# Substitutions in a nanobody against an Actinomyces DUF6318 domain-containing protein

Target sequence: MDEQTPEGAIATAEYLLSLIPYISATGDLSLWQEHTEDSGCVFCQSVTDNTNSLHAQGGWEEIWNTNVTQSGYADPEQGYHYSRVDLVFDHDAVYRYDGSGSDPQVYEAQTQKMMTFALIYRDGQWLLGEAEVYEEDQ

Starting nanobody, numbered sequentially like the target: QVQLQESGGGLVQAGGSLRLSCAASGSNLSIYPVGWYRQAPGKEREFVAAIFLADITRYADSVKGRFTISRDNAKNTVYLQMNSLKPEDTAVYYCAVRGIRKLRQDYWGQGTQVTVSS

Here is the predicted structure of the unmutated complex.
């Protein structure tokens, strides 16, 4: 994960993906933030804002699992500094409690979801600079 | 400068076939997702198909089983094979490489017209 190699970048993206259920369940952003840039990442800010808002109202998600089925790596394009990692993954159903005492909102299990990660190697580790979930209508 | 050029459009009778090509210069299409989109007159542009790293493909429900996206890395070209064409498939077809912040910007071709007569 900490090696400056395509495999290290892929491992970092897989780790970051695995953290999303954890931060939604616990509200603990500390591990996520160790591997993300402090500013300039729109996805990171959304994760932070959504996590903090949910947990501030007493909400949470039950822990859920991801399973990465395919991955790909590309070096930065000319004029850019970030490497690209694509992950294809499945995830199980997500149960989200809003803190009101109501039944959870259920997000159905999904297969072949895709995320793209913009990663940069800095100070002995890969850092997330941006990410995007691929929507089928893209 | 990345440039995308579609070709292979035309007039075809319902039930017929066409193959669209998207040739690129200034970028390597084998690395980045490439998509096909279409826009009929008076309608919004809609997704048709995409090919990703590791040759993962995705299709709109309306074209599954009839259209096939593929890639020839040696020619830096992506293809859309369109079979069993219907009048509802009539549109201008665009290929695109979609951007993500810090990785690349969007690039769109100029489009190629596909007209399916009944």
């Amino acid at each position: 994960m900490d090696e400056q190699t395509p495999e290290g970048a892929i491992a970092t993206a897989e780790y970051l993906l695995s953290l999303i259920p954890y931060i939604s369940a616990t509200g603990d952003l500390s591990l996520w933030q160790e591997h993300t840039e402090d500013s300039g990442c729109v996805f990171c800010q959304s994760v932070t804002d959504n996590t903090n808002s949910l947990h501030a109202q007493g909400g949470w998600e039950e822990i859920w699992n991801t399973n990465v089925t395919q991955s790909g790596y590309a070096d930065p394009e000319q004029g850019y500094h970030y490497s690209r990692v694509d992950l294809v993954f499945d995830h199980d159903a997500v149960y989200r409690y809003d803190g009101s005492g109501s039944d959870p909102q259920v997000y159905e299990a999904q297969t072949q979801k895709m995320m793209t990660f913009a990663l940069i190697y800095r100070d002995g580790q890969w850092l997330l600079g941006e990410a995007e979930v691929y929507e089928e209508d893209q | 400068q990345v440039q995308l050029q579609e070709s292979g459009g035309g007039l075809v009778q319902a039930g017929g076939s066409l193959r669209l090509s998207c040739a690129a210069s200034g970028s390597n299409l084998s690395i980045y997702p490439v998509g096909w989109y279409r826009q009929a007159p008076g309608k919004e542009r809609e997704f048709v198909a995409a090919i990703f790293l590791a040759d993962i493909t995705r299709y709109a429900d309306s074209v599954k089983g009839r259209f096939t996206i593929s890639r020839d890395n040696a020619k830096n070209t992506v293809y859309l094979q369109m079979n069993s064409l219907k009048p509802e498939d009539t549109a201008v077809y665009y290929c695109a490489v979609r951007g993500i912040r810090k990785l690349r910007q969007d690039y769109w071709g100029q489009g190629t017209q596909v007209t399916v007569s009944s």

All structures and outcomes are computed rather than measured, with each substitution's effect inferred from a predicted interface.

## K102Y

Would K102Y help or hurt the predicted interaction? It would hurt badly. In the binder's CDR3, Lys102 forms a salt bridge with target Glu37 and hydrogen-bonds to the backbone of target Gly40 and Gly129. Uncharged tyrosine keeps the Gly40 bond but loses the other links, and neighbouring binder Arg101 loses its polar contacts. The site appears to suit a flexible, positive side chain, and Lys102 stays.

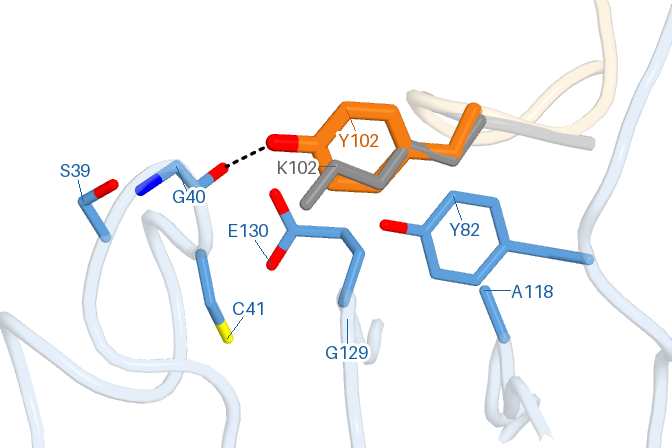
K102Y near target Gly40, Tyr82 and Gly129, with the old side chain gray, the new one orange and target residues blue. Each close-up shows one of several predicted models, with close polar atoms joined by dashes; the text goes by what most predictions agree on, which may be fewer bonds.

## Y32F

If the binder carried Y32F, would its modelled binding get stronger? No, it would stay about the same. In CDR1, either ring rests against target Arg84, and phenylalanine also meets target Ala74. The hydroxyl seems dispensable, but the parent sequence keeps tyrosine.

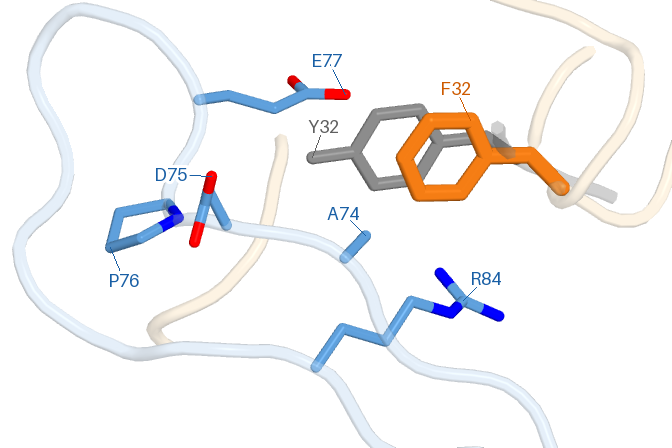
Y32F beside target Ala74, Glu77 and Arg84.

## P33A and I56W

If a variant with P33A and I56W were made, would it lose grip? No, its predicted grip is much the same. In CDR1, alanine only grazes target Arg84, as proline does. In CDR2, tryptophan keeps isoleucine's contact with target Val88 and extends to Gln70 and Met114. The wider contact brings the pair no net benefit, and neither is kept.

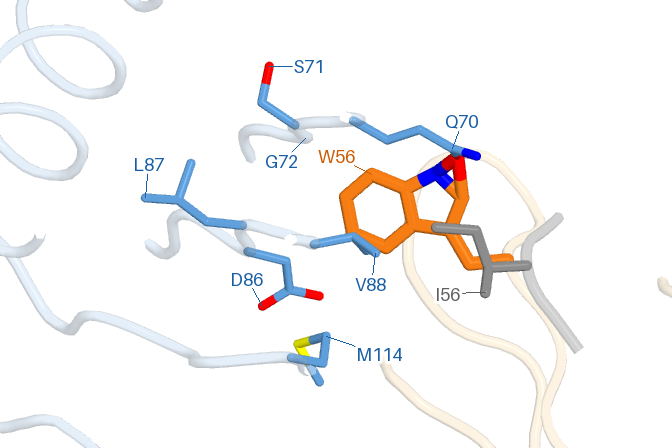
I56W beside target Gln70, Val88 and Met114.

## I31S

If we introduced I31S, should we expect the binder to improve? No, expect no meaningful change. CDR1's Ile31 lies against target Ala74, which the smaller serine hardly reaches. That hydrophobic contact probably contributes little. The parent sequence stands.

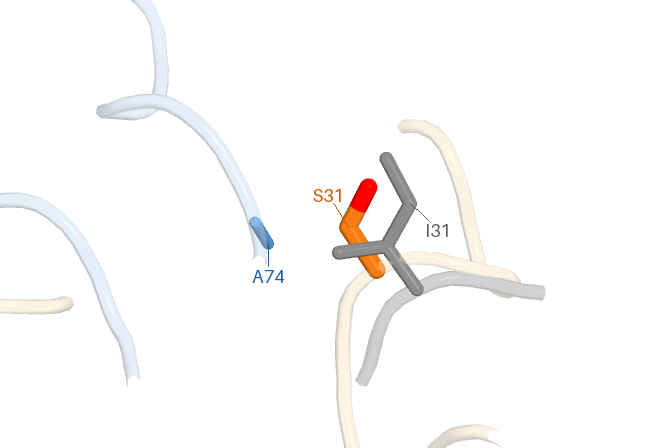
I31S beside target Ala74.

## R101H

If R101H were the only difference from the parent sequence, would predicted binding remain the same? No, it would fall sharply. CDR3's Arg101 bonds to the target backbone at Gly40, touches Val42 and forms a salt bridge with Glu130. The shorter histidine merely rests against Glu130, and binder Lys102 loses its bonds to the target backbone. These losses together may explain the decline in this setting. Arginine stays.

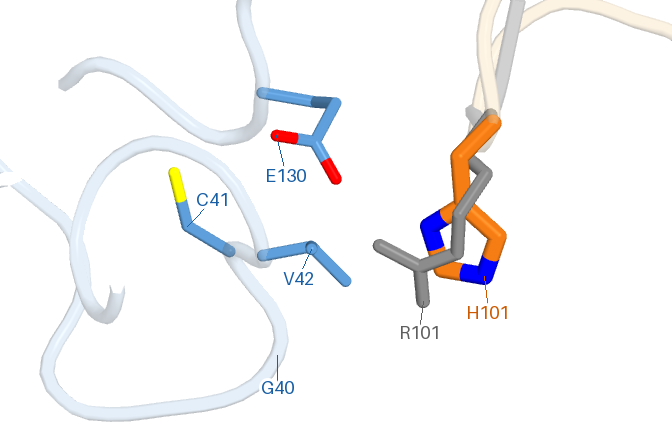
R101H near target Gly40, Val42 and Glu130.

## I56L

Would I56L help or hurt the modelled interaction? Neither, really. Leucine preserves the contact with target Val88 and adds one with Gln112. This patch seems to accept either hydrophobic shape, and the parent sequence is unchanged.

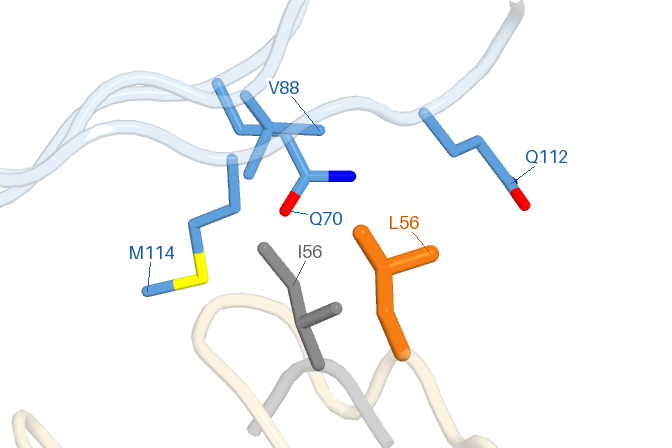
I56L near target Val88 and Gln112.

## Y32H

If the binder carried Y32H, would binding get stronger? No, it is predicted to stay about level. Histidine leaves target Arg84 to touch and hydrogen-bond with target Glu77. This looks like an even trade, and the variant is set aside.

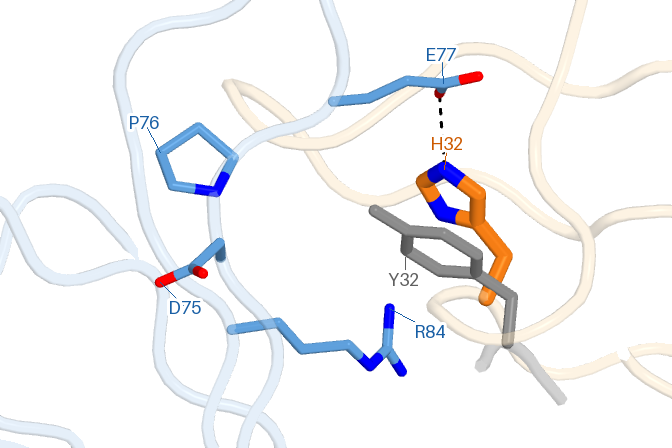
Y32H near target Glu77 and Arg84.

## R101Y

If the R101Y variant were made, would it lose grip? Yes, its computed grip loosens greatly. Tyrosine lies against target Arg84, giving up arginine's contacts with target Gly40, Val42 and Glu130. In this parent sequence, aromatic packing seems a poor replacement for them, so Arg101 remains.

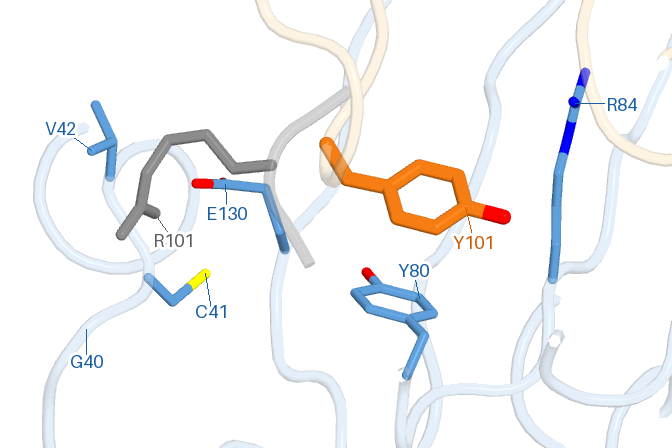
R101Y among target Gly40, Val42, Arg84 and Glu130.

## L53T

If we introduced L53T, should we expect the binder to improve? Yes, improvement is expected. CDR2's Leu53 sits against target Gly72 and Asp86, but its side chain offers the carboxylate no polar partner. Threonine keeps those contacts, adds target Tyr73, and hydrogen-bonds to Asp86 through both side chain and backbone. These bonds plausibly account for the gain. L53T joins the parent sequence.

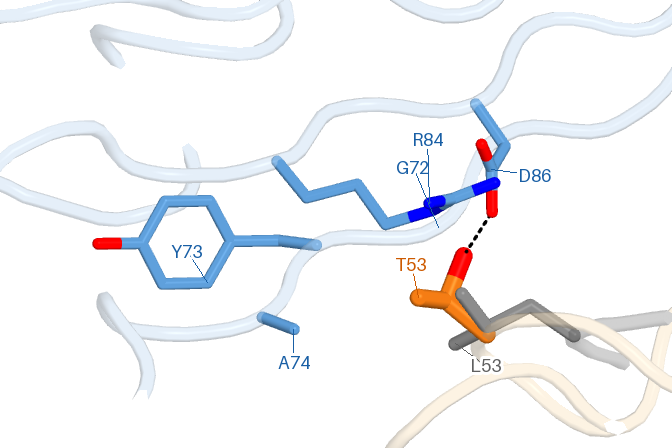
L53T beside target Gly72, Tyr73 and Asp86.

## I31T and Y32H

If I31T and Y32H were the only differences from the new parent sequence, would predicted binding remain the same? No, it would increase. Binder position 31 only brushes target Ala74 either way. Binder Tyr32 now bonds to the target backbone from Asp75 to Glu77, and histidine gives up those bonds while staying against Glu77.

An unfavorable approach of binder Asp61 to target Glu136 disappears, but the local contacts do not explain the gain. Neither substitution is tested alone on this parent sequence, so neither can take the credit. Both are carried forward.

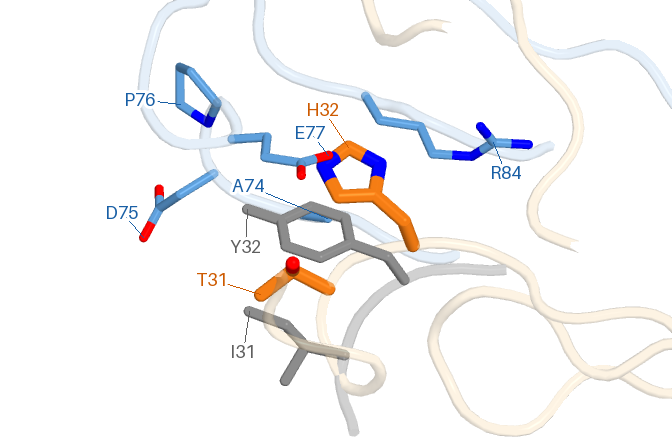
I31T and Y32H near target Ala74, Asp75, Pro76 and Glu77.

## I100Q

Would I100Q help or hurt the computed interaction? It would hurt. CDR3's Ile100 nestles against target Thr116 and Glu132. In a shifted pose, glutamine leaves both and only skims target Glu77, while binder Arg101 loses target Gly40 and Val42. A branched hydrophobic side chain may help seat this loop, and isoleucine is retained.

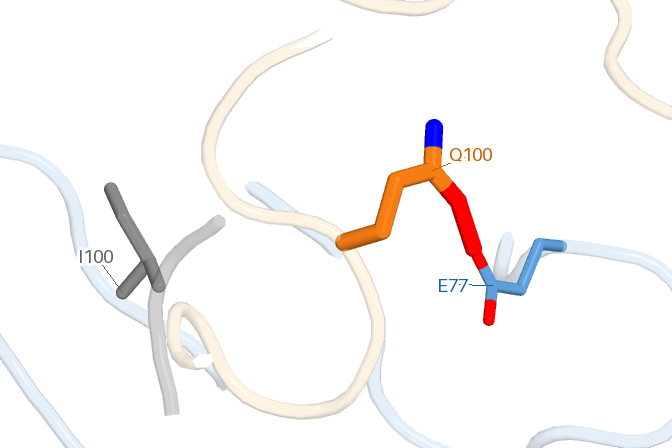
I100Q near target Glu77, with the old binder overlaid on the new pose.

## L103P

If the binder carried L103P, would binding get stronger? No, it is predicted to weaken greatly instead. CDR3's Leu103 fits against target Tyr82, Arg84 and Ala118, whereas proline finds no lasting contact. Binder Arg101 again loses target Gly40 and Val42. Lost packing and proline's restricted backbone could both contribute. Leucine stays.

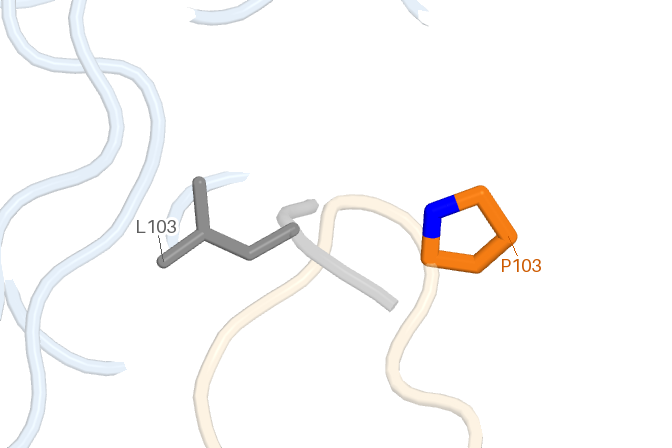
L103P, with the old binder overlaid on the new pose and no target residues drawn.

## R104G

If the R104G variant were made, would it lose grip? No, its predicted grip tightens. CDR3's Arg104 forms a salt bridge with target Glu77, while glycine scarcely reaches Glu77 or Tyr80. The contacts do not explain the gain, though less bulk or a freer backbone might let the loop settle. R104G enters the parent sequence.

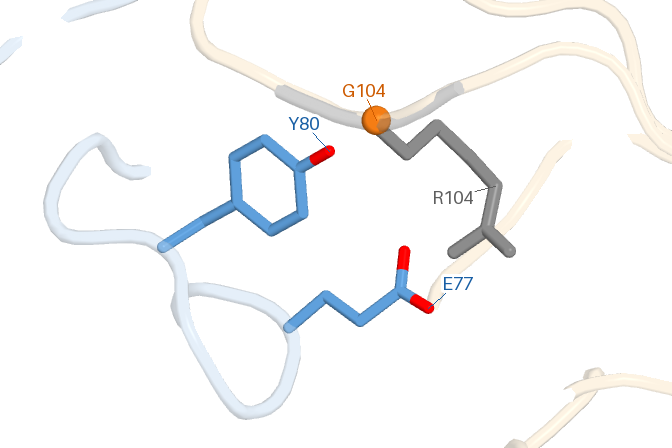
R104G near target Glu77 and Tyr80.

## R98I

If we introduced R98I, should we expect the binder to improve? No, expect little change. CDR3's Arg98 hydrogen-bonds to the backbone of target Gln138, and isoleucine has no consistent target partner. That bond at the end of the target chain appears to matter little. The substitution is not kept.

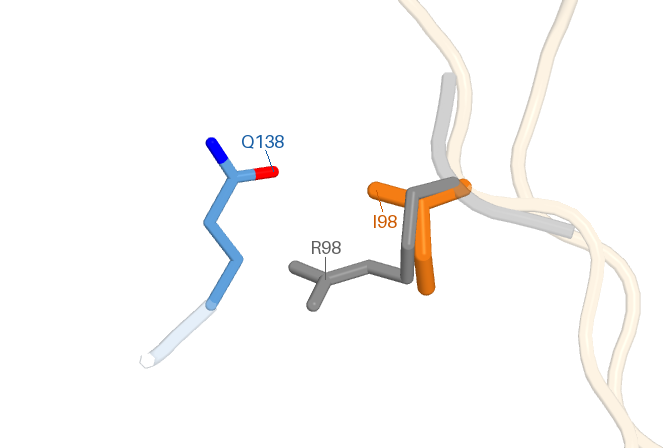
R98I near target Gln138.

## R101H on the updated parent sequence

If R101H were the only difference from the current parent sequence, would predicted binding remain the same? Yes, roughly. Histidine loses target Gly40 and Val42 but replaces the salt bridge to Glu130 with a hydrogen bond. This time binder Lys102 keeps its bonds to the target backbone. These differences may explain why a substitution so costly in the starting design is tolerated here. The parent sequence keeps Arg101.

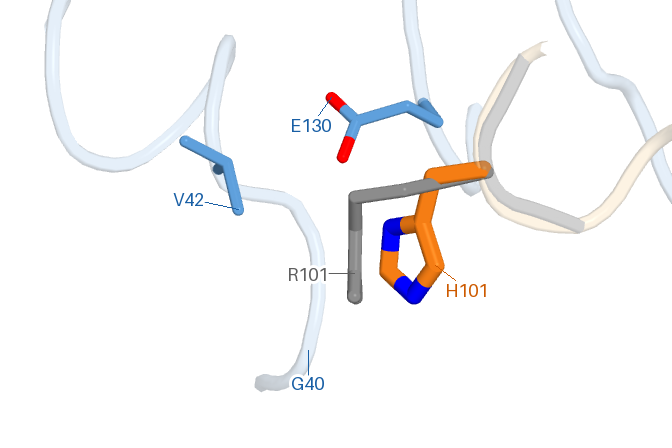
R101H beside target Gly40, Val42 and Glu130.

## The resulting design and what the target favors

The best design carries I31T, Y32H, L53T and R104G. It is predicted to be far better than the start, with a confidently modelled interface.

Final sequence: QVQLQESGGGLVQAGGSLRLSCAASGSNLSTHPVGWYRQAPGKEREFVAAIFTADITRYADSVKGRFTISRDNAKNTVYLQMNSLKPEDTAVYYCAVRGIRKLGQDYWGQGTQVTVSS

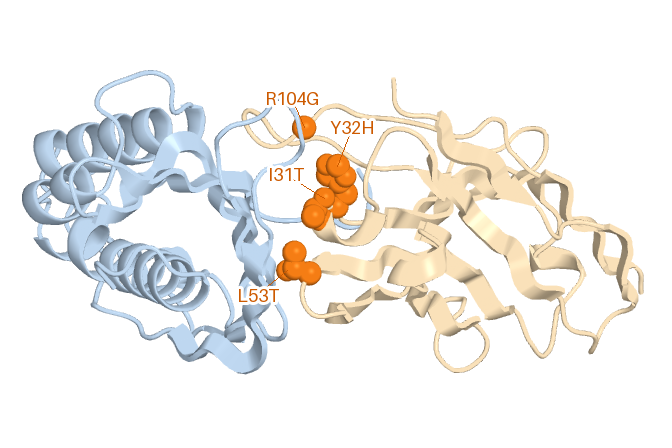
The final complex, with the target pale blue, the binder pale orange and side chains that differ from the start as orange spheres.

The predictions favor a CDR3 that combines positive charge with hydrophobic packing. Binder Lys102 reaches target Glu37 and nearby backbone, binder Ile100 covers target Thr116 and Glu132, and binder Leu103 meets target Tyr82, Arg84 and Ala118. Arginine is the dependable choice at binder position 101, opposite target Glu130, since tolerance of histidine depends on the rest of the sequence.

In CDR2, they favor a small hydrogen-bond donor, threonine, at position 53 facing target Asp86. They also prefer binder Thr31 and His32 as a pair, and glycine over arginine at 104, for less clear reasons. The changes tried at binder positions 33, 56 and 98 make little difference.

The choices to avoid, by these predictions, are tyrosine at binder position 101 or 102, glutamine at 100 and proline at 103.